Student: The target is the ATP synthase epsilon chain from a Myxococcales bacterium: MKMHLEVVTPEGSKVSTQVADLIAPGAVGELGILPSHIPVLTVLDIGKLSYQSIDSSEEQHLAVAGGFLEVDNDRLIVITESAEFAAEIDVERAEQARQSSEEELKTLESGSTQFDRRARSLKRAEVRLAVAKHAG

The starting nanobody, numbered sequentially, is: QVKLEESGGGLVQAGRSLRLSCAASEHTDGIYAVGWFRQAPGKERESVAVIVLLLDYKSYADSVKGRFTISRDNAKKTLYLQMNSLKPEDTAVYYCAAFSKYSAEFDSWGQGTQVTVSS

Tutor: Every structure and binding outcome here is a computational prediction rather than a measurement.

Student: The starting nanobody has no reliable pose to read contacts from. What do L55G in CDR2 and F99H in CDR3 do?

Tutor: Predicted binding is weaker, so the start remains the current lead. This mutant also lacks a reliable pose, leaving the cause unclear.

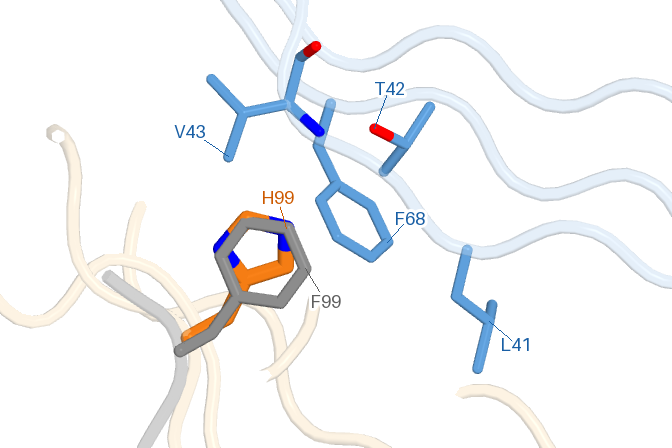
F99H near target L41, V43 and F68, with old side chains gray, new ones orange and target residues blue. Only one of the repeated predictions is pictured each time, with dashes for its possible hydrogen bonds; a bond that most other predictions lack is treated as absent in the text.

Student: And A33G, in CDR1 of that unplaced nanobody?

Tutor: It is expected to help, and becomes the current lead. G33 makes no consistent target contact, so the effect may be indirect, perhaps through loop shape.

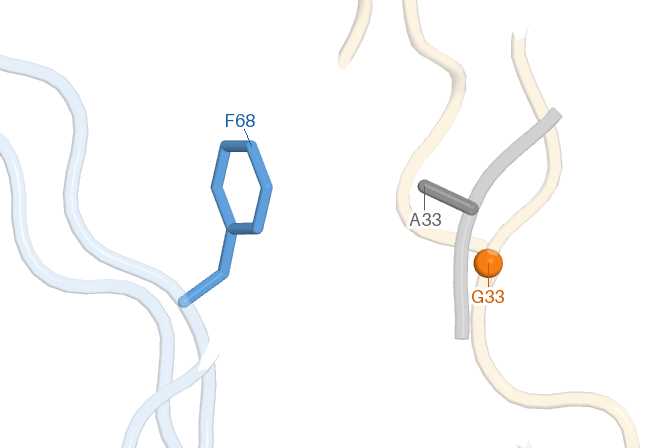
A33G near target F68.

Student: CDR3's A104 rests against target A27 and D45. What about A104G?

Tutor: Predicted binding is much weaker, with no dependable pose. Losing the methyl group may remove a snug contact and loosen the loop.

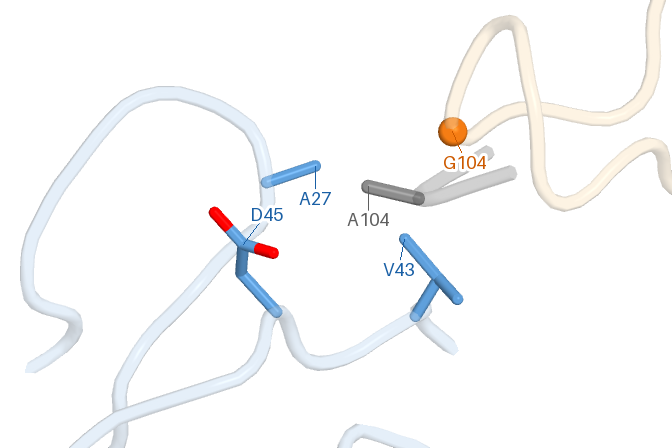
A104G with target A27, V43 and D45.

Student: L55 touches target V8. How does L55R fare?

Tutor: It is predicted to impair binding severely, and the model cannot place the nanobody confidently. A long, charged side chain probably suits this nonpolar spot poorly.

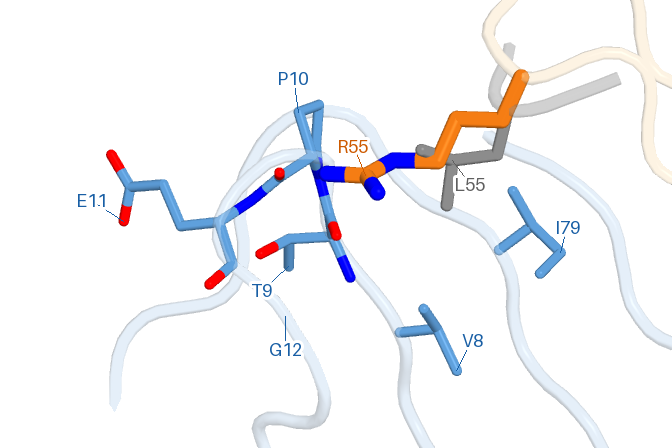
L55R overlaid on the lead's pose, near target V8, P10 and I79.

Student: Suppose A104Y joins F106V, where CDR3's F106 lies against target V43?

Tutor: The pair is expected to hurt. The pose shifts: Y104 meets target V28 and L31 and makes a backbone hydrogen bond with T42, while V106 only grazes L41. Either added bulk at 104 or lost bulk at 106 could be responsible.

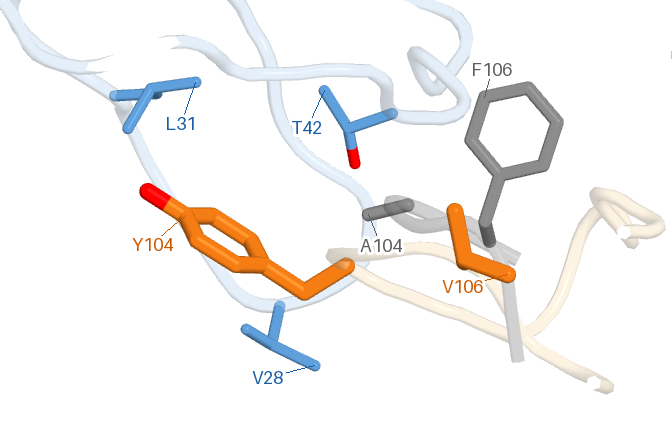
A104Y and F106V with target V28, L31 and T42, the old binder overlaid on the new pose.

Student: F99 sits against target V43 and F68. What happens with F99L?

Tutor: Predicted binding is weaker. Leucine keeps both partners, though binder A104 loses target A27 and S59 gains target L41. The contacts offer no clear explanation.

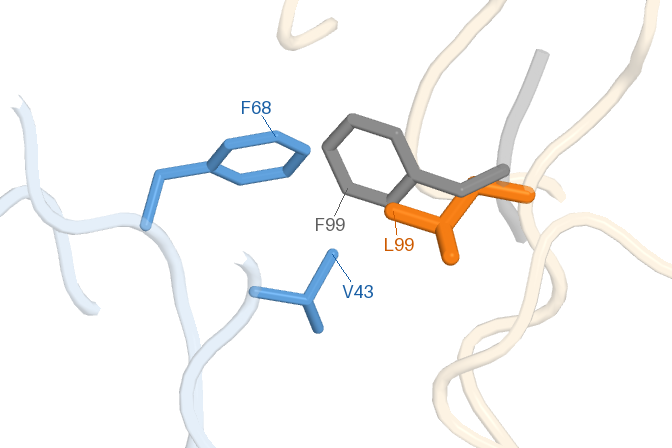
F99L with target V43 and F68.

Student: CDR2's Y57 hydrogen-bonds to target E70 and touches I77 and I79. What if Y57I accompanies F99M?

Tutor: Together they are expected to hurt badly, and no reliable pose emerges. Isoleucine cannot supply tyrosine's hydrogen bond, but the change at 99 may also matter.

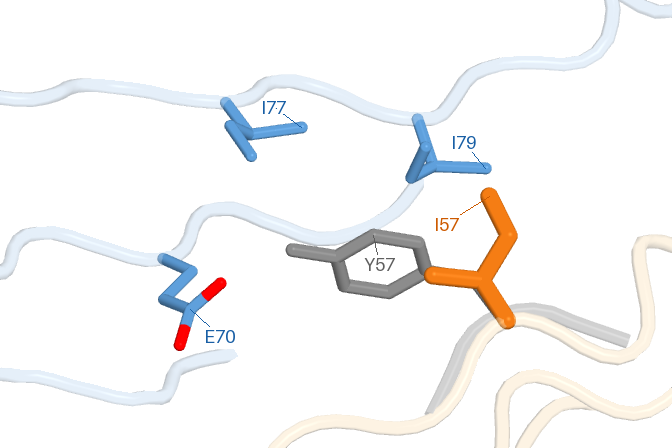
Y57I overlaid on the lead's pose, with target E70, I77 and I79.

Student: CDR3's Y102 leans on target R120 and shares a backbone hydrogen bond with it. And Y102F?

Tutor: Predicted binding is about unchanged, so the current lead stays. F102 lies against target R117 and R120 without that bond, suggesting the hydroxyl is dispensable.

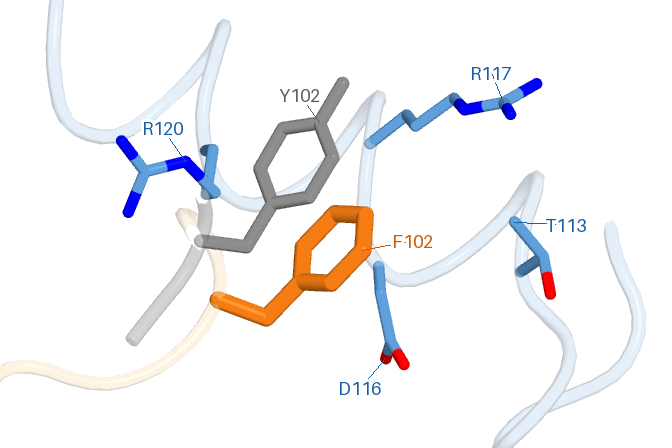
Y102F with target R117 and R120.

Student: CDR2's L54 nestles against target P10, I79, T80 and E81. What does L54H do?

Tutor: It is predicted to impair binding greatly, leaving the pose uncertain. Histidine is probably too polar beside the proline and isoleucine.

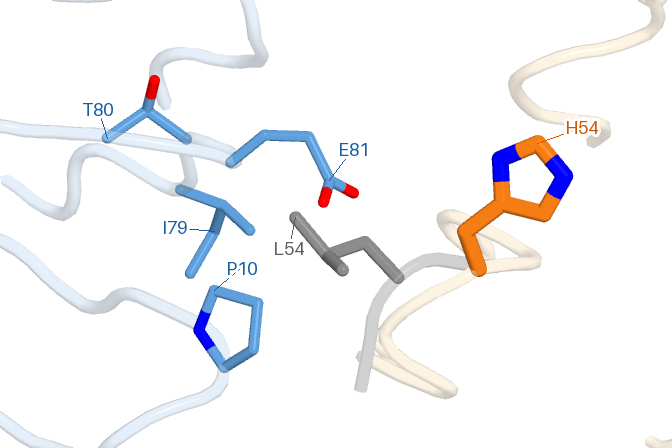
L54H with target P10, I79, T80 and E81.

Student: What about L54F at that site, with F99R replacing the ring against target V43 and F68?

Tutor: Predicted binding is stronger, and both mutations enter the current lead. F54 keeps leucine's four partners. R99 retains target V43 and F68 and adds hydrogen bonds to the backbone of L44 and G67, despite the like-charged R120 nearby. Those bonds or the larger nonpolar surface at 54 could explain the gain; neither mutation appears alone.

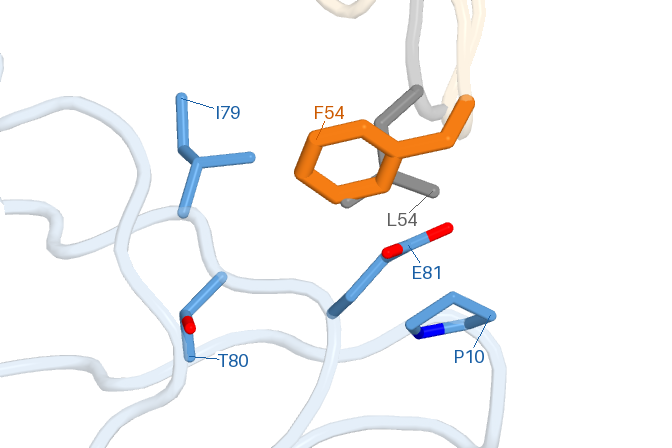
L54F with target P10, I79, T80 and E81.

Student: G33 now brushes target F68, while CDR2's S59 touches L41 and hydrogen-bonds to E70. How about G33L with S59R?

Tutor: This mutant is expected to hurt considerably, and has no trustworthy pose. Leucine may crowd position 33, or arginine may fit poorly beside target L41.

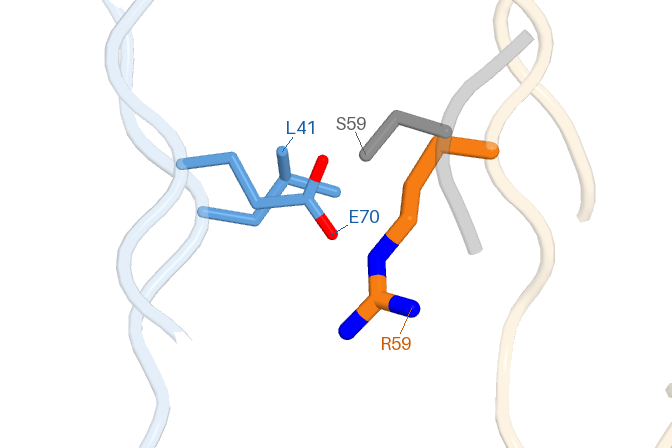
S59R with target L41 and E70.

Student: In CDR3, Y102 contacts target R117 and R120, A104 contacts D45, and F106 contacts V43 and F68. What do Y102F, A104K and F106L do together?

Tutor: Predicted binding is far weaker, with no settled pose. Y102F alone was neutral in an earlier lead, so suspicion falls on the long lysine or the lost ring at 106.

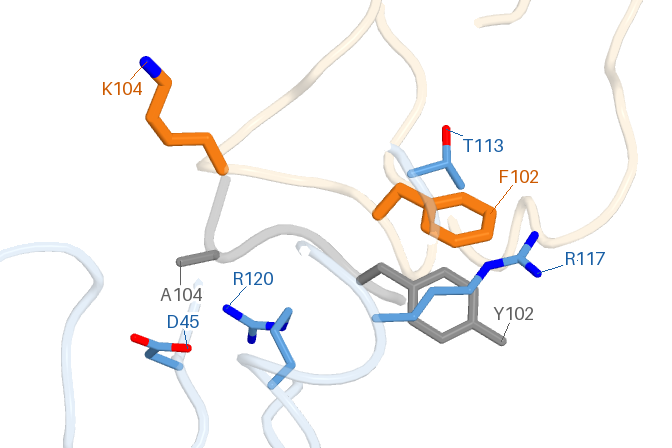
A104K and Y102F overlaid on the lead's pose, with target D45, R117 and R120.

Student: What if S59, beside target L41 and E70, undergoes S59Y alone?

Tutor: That is predicted to improve binding, and joins the current lead. Y59 gives up the hydrogen bond but spans target V40, L41 and E70, and the broader packing probably compensates. Binder F54, D62 and E105 also gain target F68, P39 and A27, respectively.

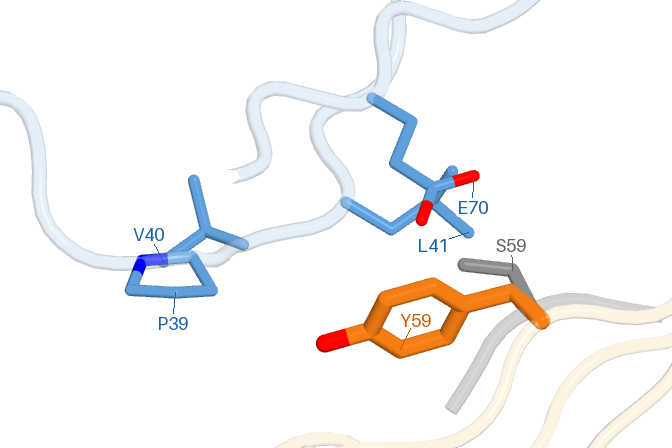
S59Y with target P39, V40, L41 and E70.

Student: CDR1's T28 has no lasting target contact. Does T28L matter?

Tutor: Predicted binding is essentially level, and the mutation is not kept. L28 also stays off the target. Binder K101 gains a salt bridge to target E81 while F54 loses F68, without net benefit.

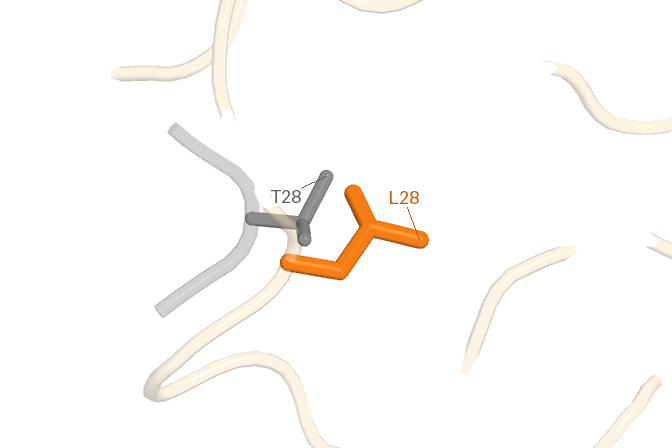
T28L, with no target residue close enough to draw.

Student: Y59 covers target V40, L41 and E70. How does Y59H compare?

Tutor: It is expected to hurt. H59 keeps those partners, adds target P39 and hydrogen-bonds to E70, but binder F54, L55 and E105 each lose a contact. As with serine, bonding to E70 seems worth less than tyrosine's broad ring.

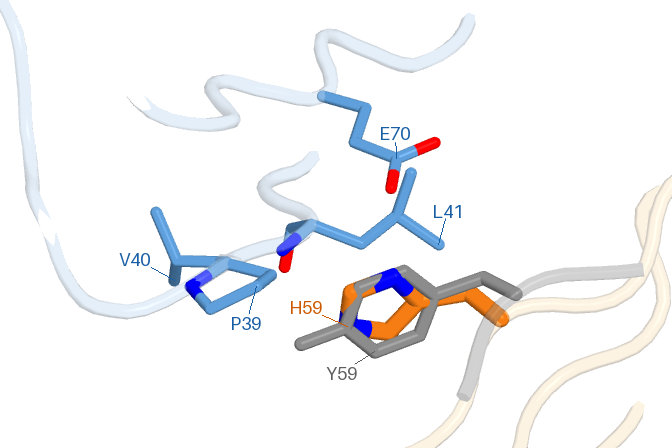
Y59H with target P39, V40, L41 and E70.

Student: CDR1's Y32 touches target F68 and E81, hydrogen-bonding to E81 and the A65 backbone. I31 and D107 have no regular contacts. What about I31N, Y32M and D107N?

Tutor: Predicted binding is stronger, and all three pass into the current lead. M32 lies against target G66 and F68 without those hydrogen bonds, and neither asparagine engages the target steadily. Flexible methionine may fit better, but no single mutation can be credited.

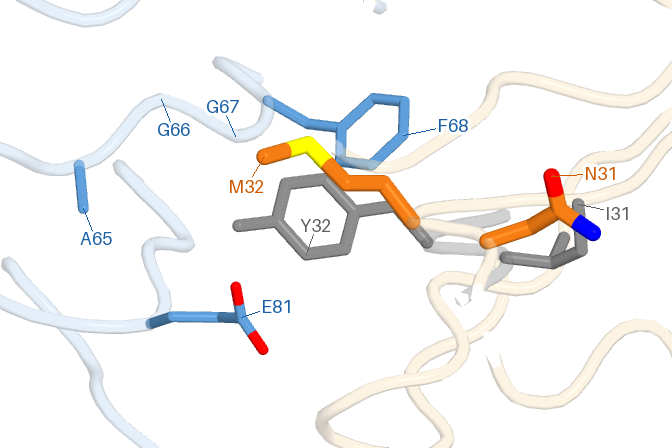
Y32M and I31N with target A65, G66, F68 and E81.

Student: F54 contacts target P10, F68, I79, T80 and E81. And F54N?

Tutor: Predicted binding is much weaker. N54 makes only a hydrogen bond to target E81, and the packing is gone. Like histidine, it suggests this position needs a nonpolar side chain.

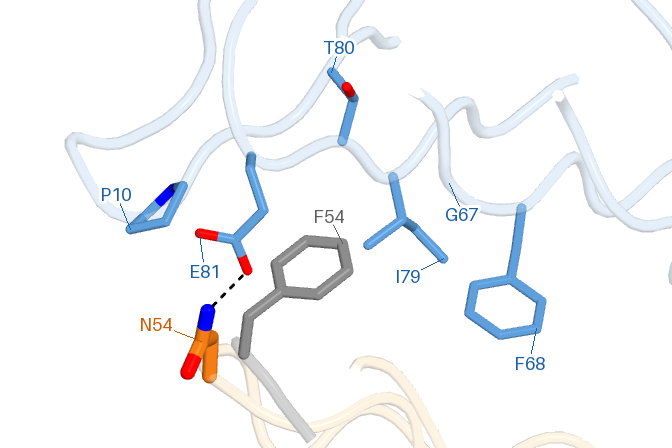
F54N with target P10, F68, I79, T80 and E81.

Student: Which design is best overall?

Tutor: The current lead, carrying I31N, Y32M, A33G, L54F, S59Y, F99R and D107N. Its modelled interface is confident, and its predicted binding is much stronger than the start's: QVKLEESGGGLVQAGRSLRLSCAASEHTDGNMGVGWFRQAPGKERESVAVIVLFLDYKYYADSVKGRFTISRDNAKKTLYLQMNSLKPEDTAVYYCAARSKYSAEFNSWGQGTQVTVSS

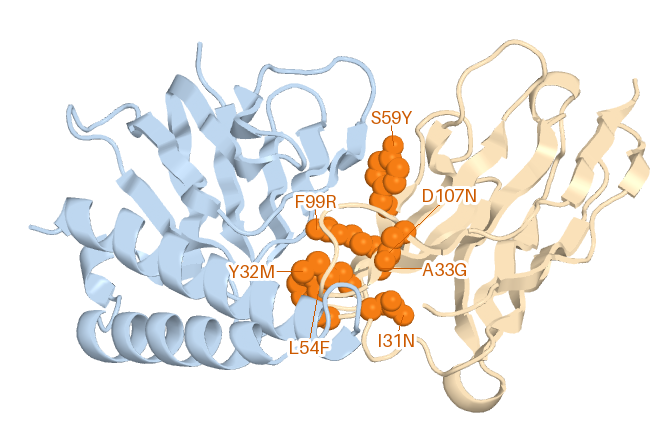
The final complex, target pale blue and binder pale orange, with side chains that differ from the start as orange spheres.

Student: What does this target want from a binder?

Tutor: The predictions favor covering its largely nonpolar surface around P10, L41, V43, F68 and I79. In the binder's CDR2, that means phenylalanine or leucine at 54, leucine at 55, and tyrosine at 59 over target V40 and L41. They also favor small residues at binder 33 and 104: glycine and alanine, respectively.

With less certainty, since the evidence comes from combined mutations, they favor binder Y57 bonding to target E70, R99 reaching the target backbone, F106 against V43 and F68, and M32 beside F68.

They argue against polar residues at binder 54, arginine at 55, glycine at 104, and trading broad packing at 54 or 59 for a lone hydrogen bond.